Client: The target is a cupin domain-containing protein from Pseudomonadota.

Target sequence: MSEPASTGSTSAPSAAASRTPGAKRAGPGEHLFELATVNHMLGGPDYSSANGSCVEGDRMIVALMRMPVGTGAEPHSHPNEQWIYLLEGACRATIAGKQLEAKAGSLLYIPADAVHAIKVTSDHDVVFFTVKDASHNLFGIKA

Starting nanobody, numbered sequentially: EVQLVESGGGVVQPGGSLRLSCVASRITLKDRIVAWYRQTPGNQRDWLATINPKGKTWYADSVKGRFTVSRDNAKNTVYLQMNSLRPEDTALYYCRDYYDDYWGQGTLVTVSS

A model of the two together, with the target as the first chain:
């Protein structure tokens, strides 16, 4: 288990701090996170309404996000490969030019660098859990 | 206690304008997503507009082009500018903090025909 360099108490470069502003960096000895209280941040401030909790490990970034009714994420991309599991609501996702309808229980896969967008289509909010590899921070690049 | 307080409602002629305010206490809105809703008697609340902390906005089709949501973080306030008001805009208007799901008490807007 990594011990010496996980929080801002060390002089080690970037690996001790989260890559994403506002995210919680999983540090030495930290193995349980209560997402409801760990933090609250935006999932993509320049293009998205997604907001929720985010924790970063060494190789993976995880987030539990809410996307308000009537909103979504404009077309964007990122170097991270991404999985999105819908817990509540329904959305239309456009991924690499393909339009898909997803609902609670659906799993979306977003290849690295694929342009994608999401629109909430349910009459209530979407809640989703998402995982990205840590080749980049949580935020994408608006297309 | 955390409160969201809407104000600025009133009676207005069709075609008129109003600006609603949503002022927060005991929480800071600058990092929060805030939305406006409205409700007529016997109906569920209808979503109207949402603004995120970076100023990105989303609007329901029924109000797009007529309503504008904005924020003034120094005053801990979110606004809804309503132009070209119609009788069907008559409703109780609410703001909502999306992080903790706080709602205000509402401000009444009446558009008389």
């Amino acid at each position: 288990m990594s011990e010496p360099a996980s929080t801002g108490s060390t002089s080690a470069p970037s690996a001790a701090a989260s890559r994403t502003p506002g995210a919680k960096r999983a540090g030495p000895g930290e193995h349980l996170f209560e997402l409801a209280t760990v933090n609250h941040m935006l999932g993509g401030p320049d293009y998205s309404s997604a907001n929720g909790s985010c924790v970063e490990g060494d190789r993976m970034i995880v987030a539990l996000m809410r996307m308000p009714v009537g909103t979504g994420a404009e077309p964007h991309s990122h170097p991270n490969e991404q999985w999105i599991y819908l817990l509540e609501g329904a959305c239309r996702a456009t991924i690499a030019g393909k339009q898909l309808e997803a609902k609670a229980g659906s799993l979306l896969y977003i290849p690295a660098d694929a342009v994608h967008a999401i629109k909430v289509t349910s009459d209530h909010d979407v809640v989703f859990f998402t995982v990205k590899d840590a080749s980049h921070n949580l935020f994408g690049i608006k297309a | 206690e955390v409160q969201l307080v809407e104000s600025g409602g009133g009676v207005v002629q069709p075609g008129g304008s109003l600006r609603l305010s949503c002022v927060a206490s005991r929480i800071t809105l600058k990092d929060r997503i805030v939305a406006w809703y409205r409700q007529t008697p016997g109906n569920q609340r209808d979503w109207l507009a949402t603004i995120n902390p970076k100023g990105k906005t989303w609007y329901a089709d029924s109000v797009k082009g007529r309503f504008t949501v904005s924020r003034d973080n120094a005053k801990n306030t979110v606004y809804l500018q309503m132009n070209s008001l119609r009788p069907e805009d008559t409703a109780l208007y609410y703001c909502r903090d999306y992080y903790d799901d706080y709602w205000g008490q509402g401000t009444l807007v009446t558009v008389s025909s």

Consultant: All structures and binding effects here are predictions and may be mistaken.

Client: The binder's Lys56 forms a salt bridge with target Glu74, and its Trp58 rests on Ser48, Ser49 and Thr71. Is Lys56Tyr+Trp58Tyr harmful or helpful?

Consultant: Very harmful, the predictions suggest. No reliable pose emerges. A charge and a broad ring go together, so neither edit alone can be blamed.

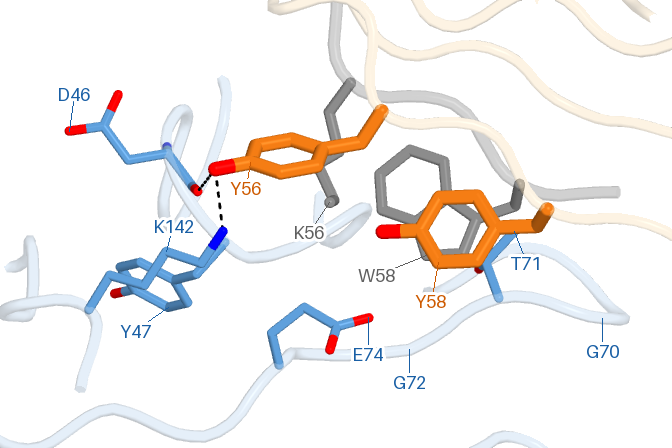
Lys56Tyr+Trp58Tyr near target Thr71 and Glu74, with old side chains gray, new ones orange and target residues blue. Only one of the repeated predictions is pictured each time, with dashes for its possible hydrogen bonds; the discussion ignores those that don't recur across predictions.

Client: The binder's Arg96 pairs with target Asp125. How does Trp58Tyr+Arg96Ala rank against the parent sequence, our best so far?

Consultant: Far below it in predicted binding, again without a dependable pose. Alanine cannot pair with the acid, but the shared Trp58Tyr could also be responsible.

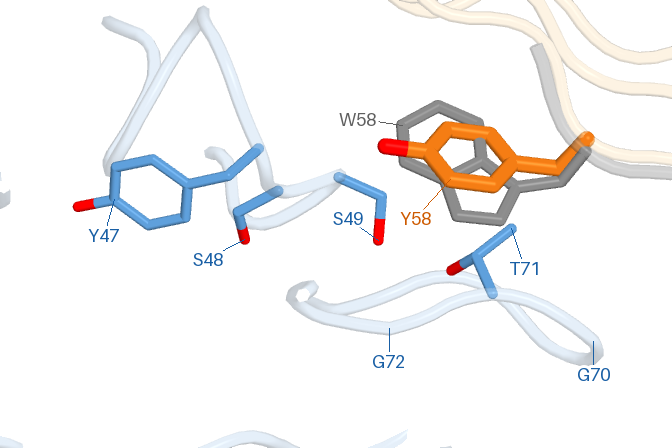
Trp58Tyr overlaid on the parent pose, near target Ser49 and Thr71.

Client: The binder's Asn52 hydrogen-bonds to the target backbone at Pro45 and Ser48. Is Asn52Gln tolerated?

Consultant: Yes, and predicted affinity improves, so it enters the parent sequence. Glutamine makes the same bonds, leaving the gain unexplained, though its longer arm may reach more comfortably.

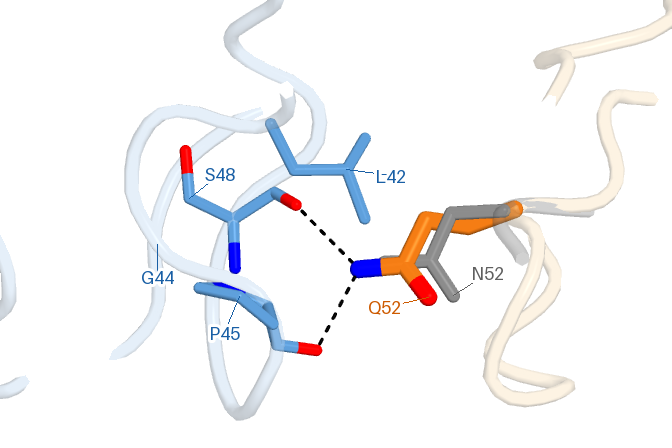
Asn52Gln beside target Pro45 and Ser48.

Client: The binder's Ile33 touches target Leu42, Ser49 and Asn51. Its Tyr98 lies against Arg66, Pro68 and Asp125, hydrogen-bonding to that acid. With Ile33His+Tyr98Gly, do we lose affinity?

Consultant: Yes, predicted affinity falls sharply, and the pose is uncertain. Removing the ring while making position 33 polar probably costs packing.

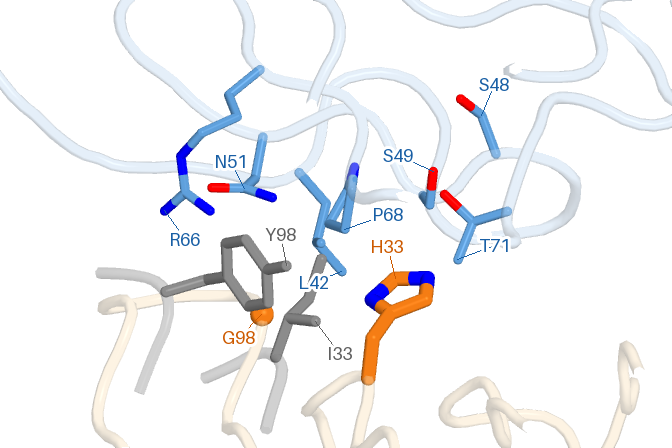
Ile33His+Tyr98Gly near target Leu42, Asn51 and Pro68.

Client: Summarise the consequence of Lys56Arg+Tyr98Trp, at the binder's contacts with target Glu74 and Asp125.

Consultant: Greatly reduced binding is predicted, with no trustworthy pose. Arginine keeps the charge, so I suspect the bulkier, hydroxyl-free tryptophan, but this trial cannot separate them.

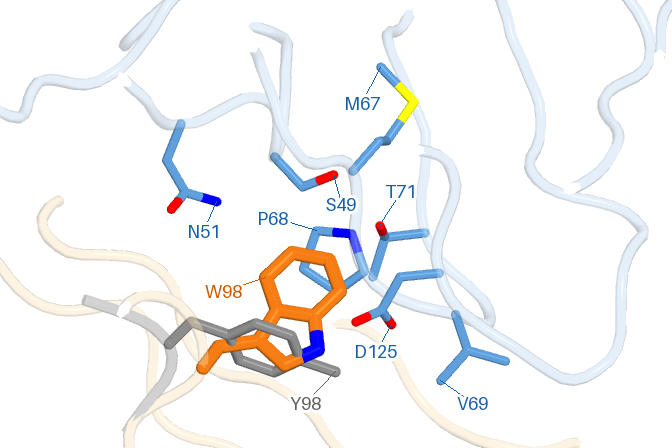
Tyr98Trp overlaid on the parent pose, near target Pro68 and Asp125.

Client: After Tyr98Asp alone, replacing that ring on target Arg66, Pro68 and Asp125, does binding go down?

Consultant: Yes, it is predicted to. The binder's Asp98 still touches Pro68 but loses the other contacts and sits near Asp125, which probably repels it. The binder's Lys54 also loses its salt bridge to target Asp46.

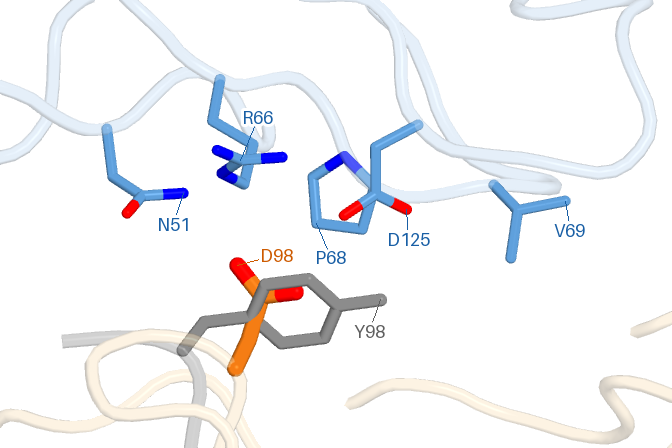
Tyr98Asp near target Arg66, Pro68 and Asp125.

Client: In the parent sequence, Lys54 has that bridge and leans on target Pro45. Is Lys54Tyr harmful or helpful?

Consultant: Harmful, by the predictions. Tyrosine keeps Pro45 but offers Asp46 no polar partner, the likely cost. The binder's Gln52 also loses its bond to Pro45.

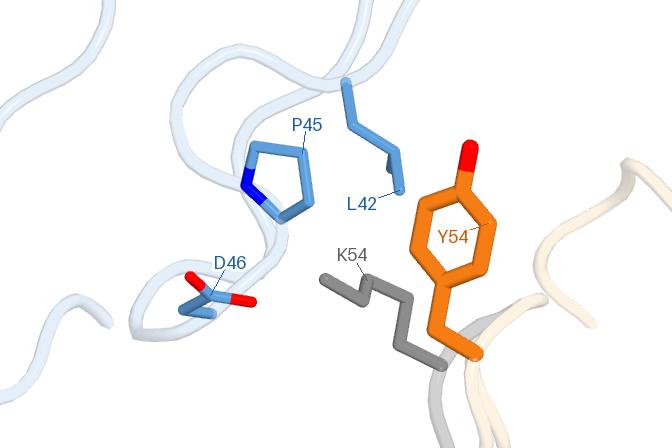
Lys54Tyr beside target Pro45 and Asp46.

Client: The binder's Trp58 now covers target Ser49 and Thr71, and its Tyr99 touches His40. Where does Trp58Ser+Tyr99Pro rank?

Consultant: Above the parent sequence in predicted binding, and both edits carry forward. Ser58 hydrogen-bonds to the target's Gly70 backbone. Pro99 bonds through its backbone to His40 and nestles against His40, Met41 and Asn51. The binder's Gln52 trades its backbone bonds for contact with Ser49. Smaller residues may allow a closer fit, though either edit could be responsible.

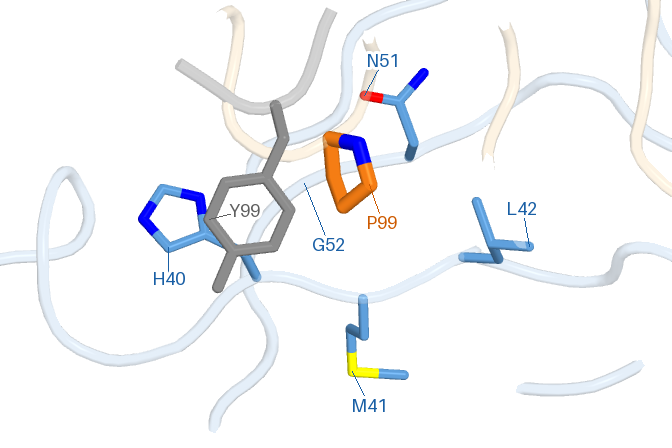
Tyr99Pro near target His40, Met41 and Asn51.

Client: The binder's Lys56 still pairs with target Glu74. Is Lys56Leu tolerated?

Consultant: No, much predicted affinity is lost. Leucine touches Glu74 without a salt bridge, and a greasy group probably makes a poor neighbour for a carboxylate.

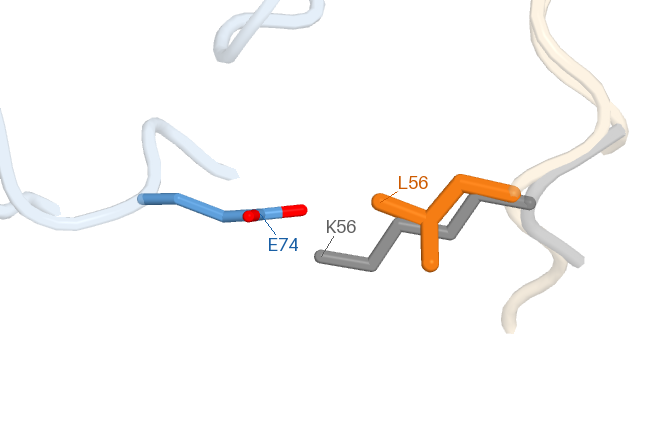
Lys56Leu beside target Glu74.

Client: With Lys54Asn+Lys56Arg, replacing the lysines paired with target Asp46 and Glu74, do we lose affinity?

Consultant: No, predicted affinity holds about level, and the parent sequence stays. The binder's Arg56 keeps the Glu74 bridge, while Asn54 hydrogen-bonds to the Asp46 backbone. A neutral polar contact may therefore suffice at 54.

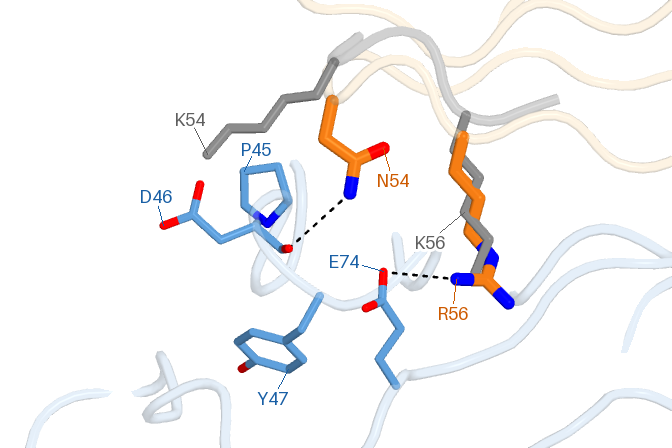
Lys54Asn+Lys56Arg near target Asp46 and Glu74.

Client: The binder's Tyr98 now touches target Asn51 too, and Pro99 sits against His40, Met41 and Asn51. Summarise the consequence of Tyr98Leu+Pro99Phe.

Consultant: Much weaker predicted binding, with no convincing pose. Losing the hydroxyl, reshaping this CDR3 loop, or both may be the cause.

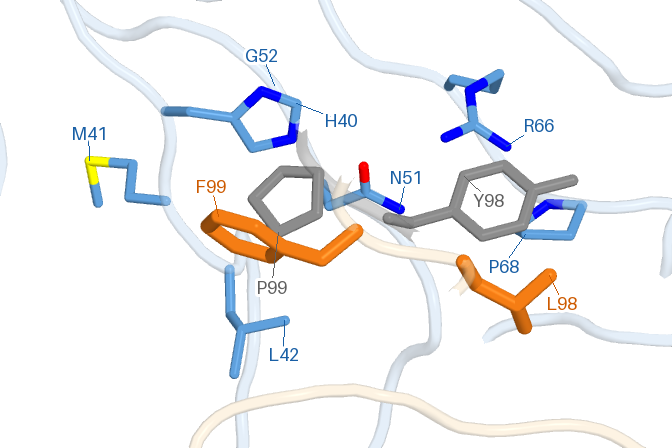
Tyr98Leu+Pro99Phe near target His40, Asn51 and Pro68.

Client: The binder's Thr50 rests on target Thr71. After Thr50Tyr, does binding go down?

Consultant: Yes, steeply in the predictions, and no pose is credible. There is probably too little room for a ring against that target loop.

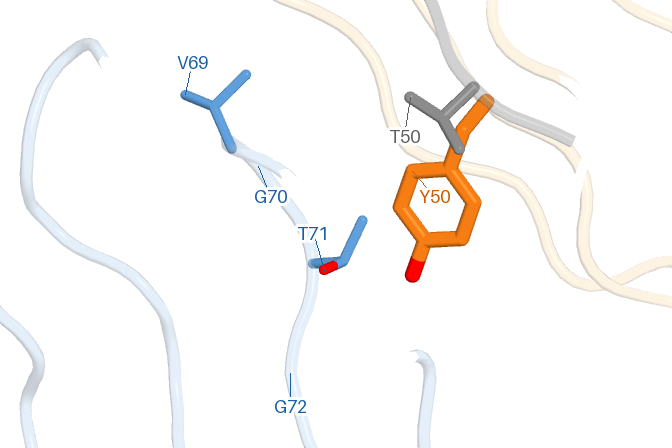
Thr50Tyr near target Gly70 and Thr71.

Client: Is Tyr98Asn+Pro99Asp, at the binder positions facing target Asp125 and His40, harmful or helpful?

Consultant: Predicted to be very harmful, with the pose unresolved. These short polar residues probably cannot replace the packing of the two rings.

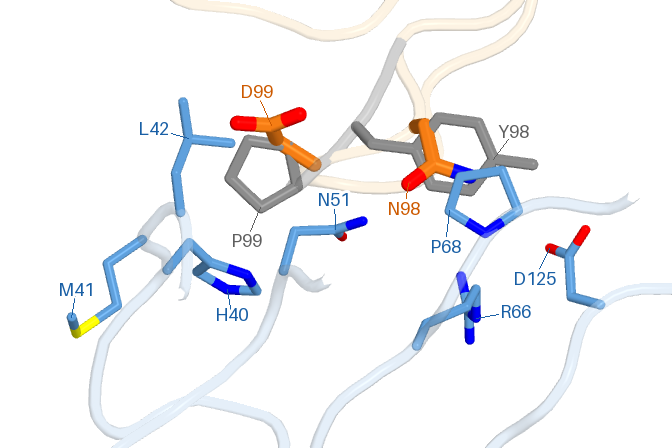
Tyr98Asn+Pro99Asp overlaid on the parent pose, near target His40 and Asp125.

Client: The binder's Ile33 contacts target Leu42 and Ser49, while its Pro53 only grazes Leu42. How does Ile33Leu+Pro53Arg rank?

Consultant: Far below the parent sequence in predicted binding. Arg53 gains a salt bridge to target Asp46 and a hydrogen bond to the Pro45 backbone, while Leu33 swaps Leu42 for Pro68. The binder's Gln52, Tyr98 and Asp100 lose contacts, so a shifted fit may outweigh the new bonds.

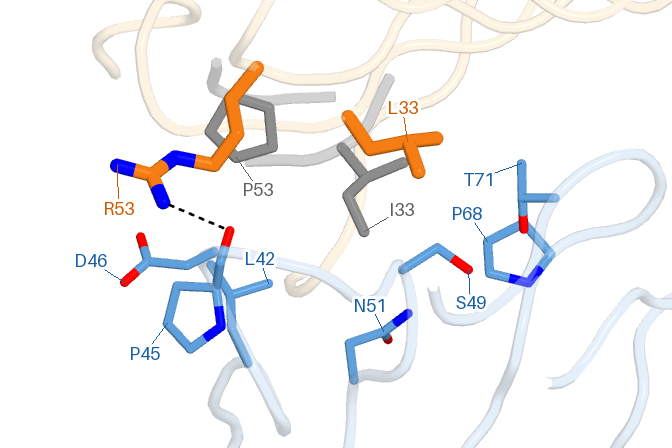
Ile33Leu+Pro53Arg near target Leu42, Asp46 and Pro68.

Client: The binder's Ser58 bonds to the target's Gly70 backbone, and its Asp100 touches His40. Is Ser58Asp+Asp100Ser tolerated?

Consultant: Yes, predicted affinity rises, making this the parent sequence. Asp58 lies against target Gly70 and Thr71 and forms a salt bridge with Lys119, while Ser100 has no lasting contact. The binder's Ile33 gains Asn51 and Pro68, but Lys56 loses its Glu74 bridge, so that bond seems dispensable here. The new charge pair plausibly helps, though neither edit is isolated.

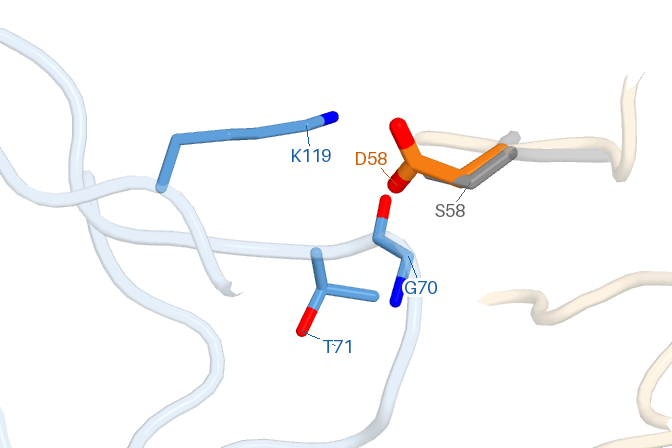
Ser58Asp near target Gly70, Thr71 and Lys119.

Client: The binder's Arg96 and Tyr98 both engage target Asp125. With Arg96Tyr+Tyr98Lys, do we lose affinity?

Consultant: Yes, heavily by prediction, and no reliable pose remains. A ring and a positive charge are still present, so their placement probably matters.

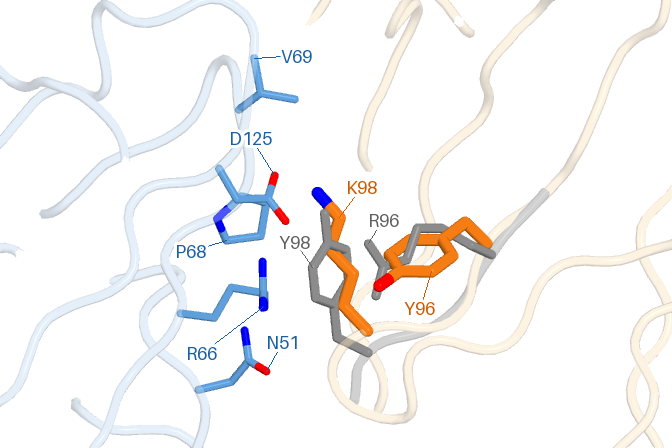
Arg96Tyr+Tyr98Lys overlaid on the parent pose, near target Arg66 and Asp125.

Client: The binder's Gln52 touches target Ser49. Summarise the consequence of Gln52Val.

Consultant: Greatly reduced binding is predicted. Valine also touches Ser49, and the binder's Pro53 gains contact with Leu42, so the contacts leave the drop unexplained. A branched, nonpolar residue may suit this polar spot poorly.

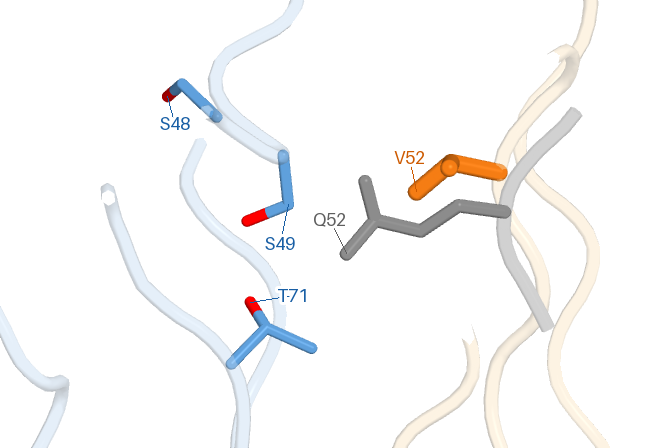
Gln52Val near target Ser48 and Ser49.

Client: Which design is best overall?

Consultant: The one carrying Asn52Gln+Trp58Asp+Tyr99Pro+Asp100Ser, with a confidently modelled interface and far better predicted binding than the start.

Final sequence: EVQLVESGGGVVQPGGSLRLSCVASRITLKDRIVAWYRQTPGNQRDWLATIQPKGKTDYADSVKGRFTVSRDNAKNTVYLQMNSLRPEDTALYYCRDYPSDYWGQGTLVTVSS

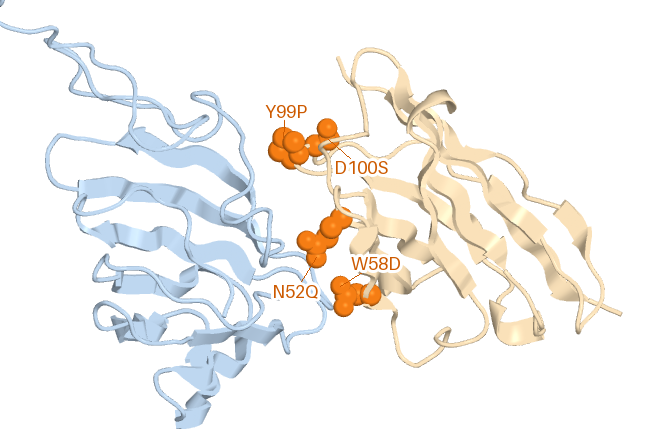
The final complex, target pale blue and binder pale orange, with changed side chains as orange spheres.

Client: What does this target want from a binder?

Consultant: The predictions favor Tyr98 spanning target Asn51, Arg66, Pro68 and Asp125, with Arg96 pairing with that same acid and a compact Pro99 against His40. Every variant replacing Tyr98 fares worse, though most carry another edit. Ile33 supplies packing around target Leu42, while Trp47 and a small Thr50 meet the loop from Val69 to Thr71.

In the binder's CDR2, they favor glutamine at 52, lysine or perhaps asparagine at 54 facing Asp46, a positive residue at 56, and aspartate at 58 facing Lys119. They argue against tyrosine at 50 or 54, valine at 52, leucine at 56, and an acid at 98 beside the target's Asp125.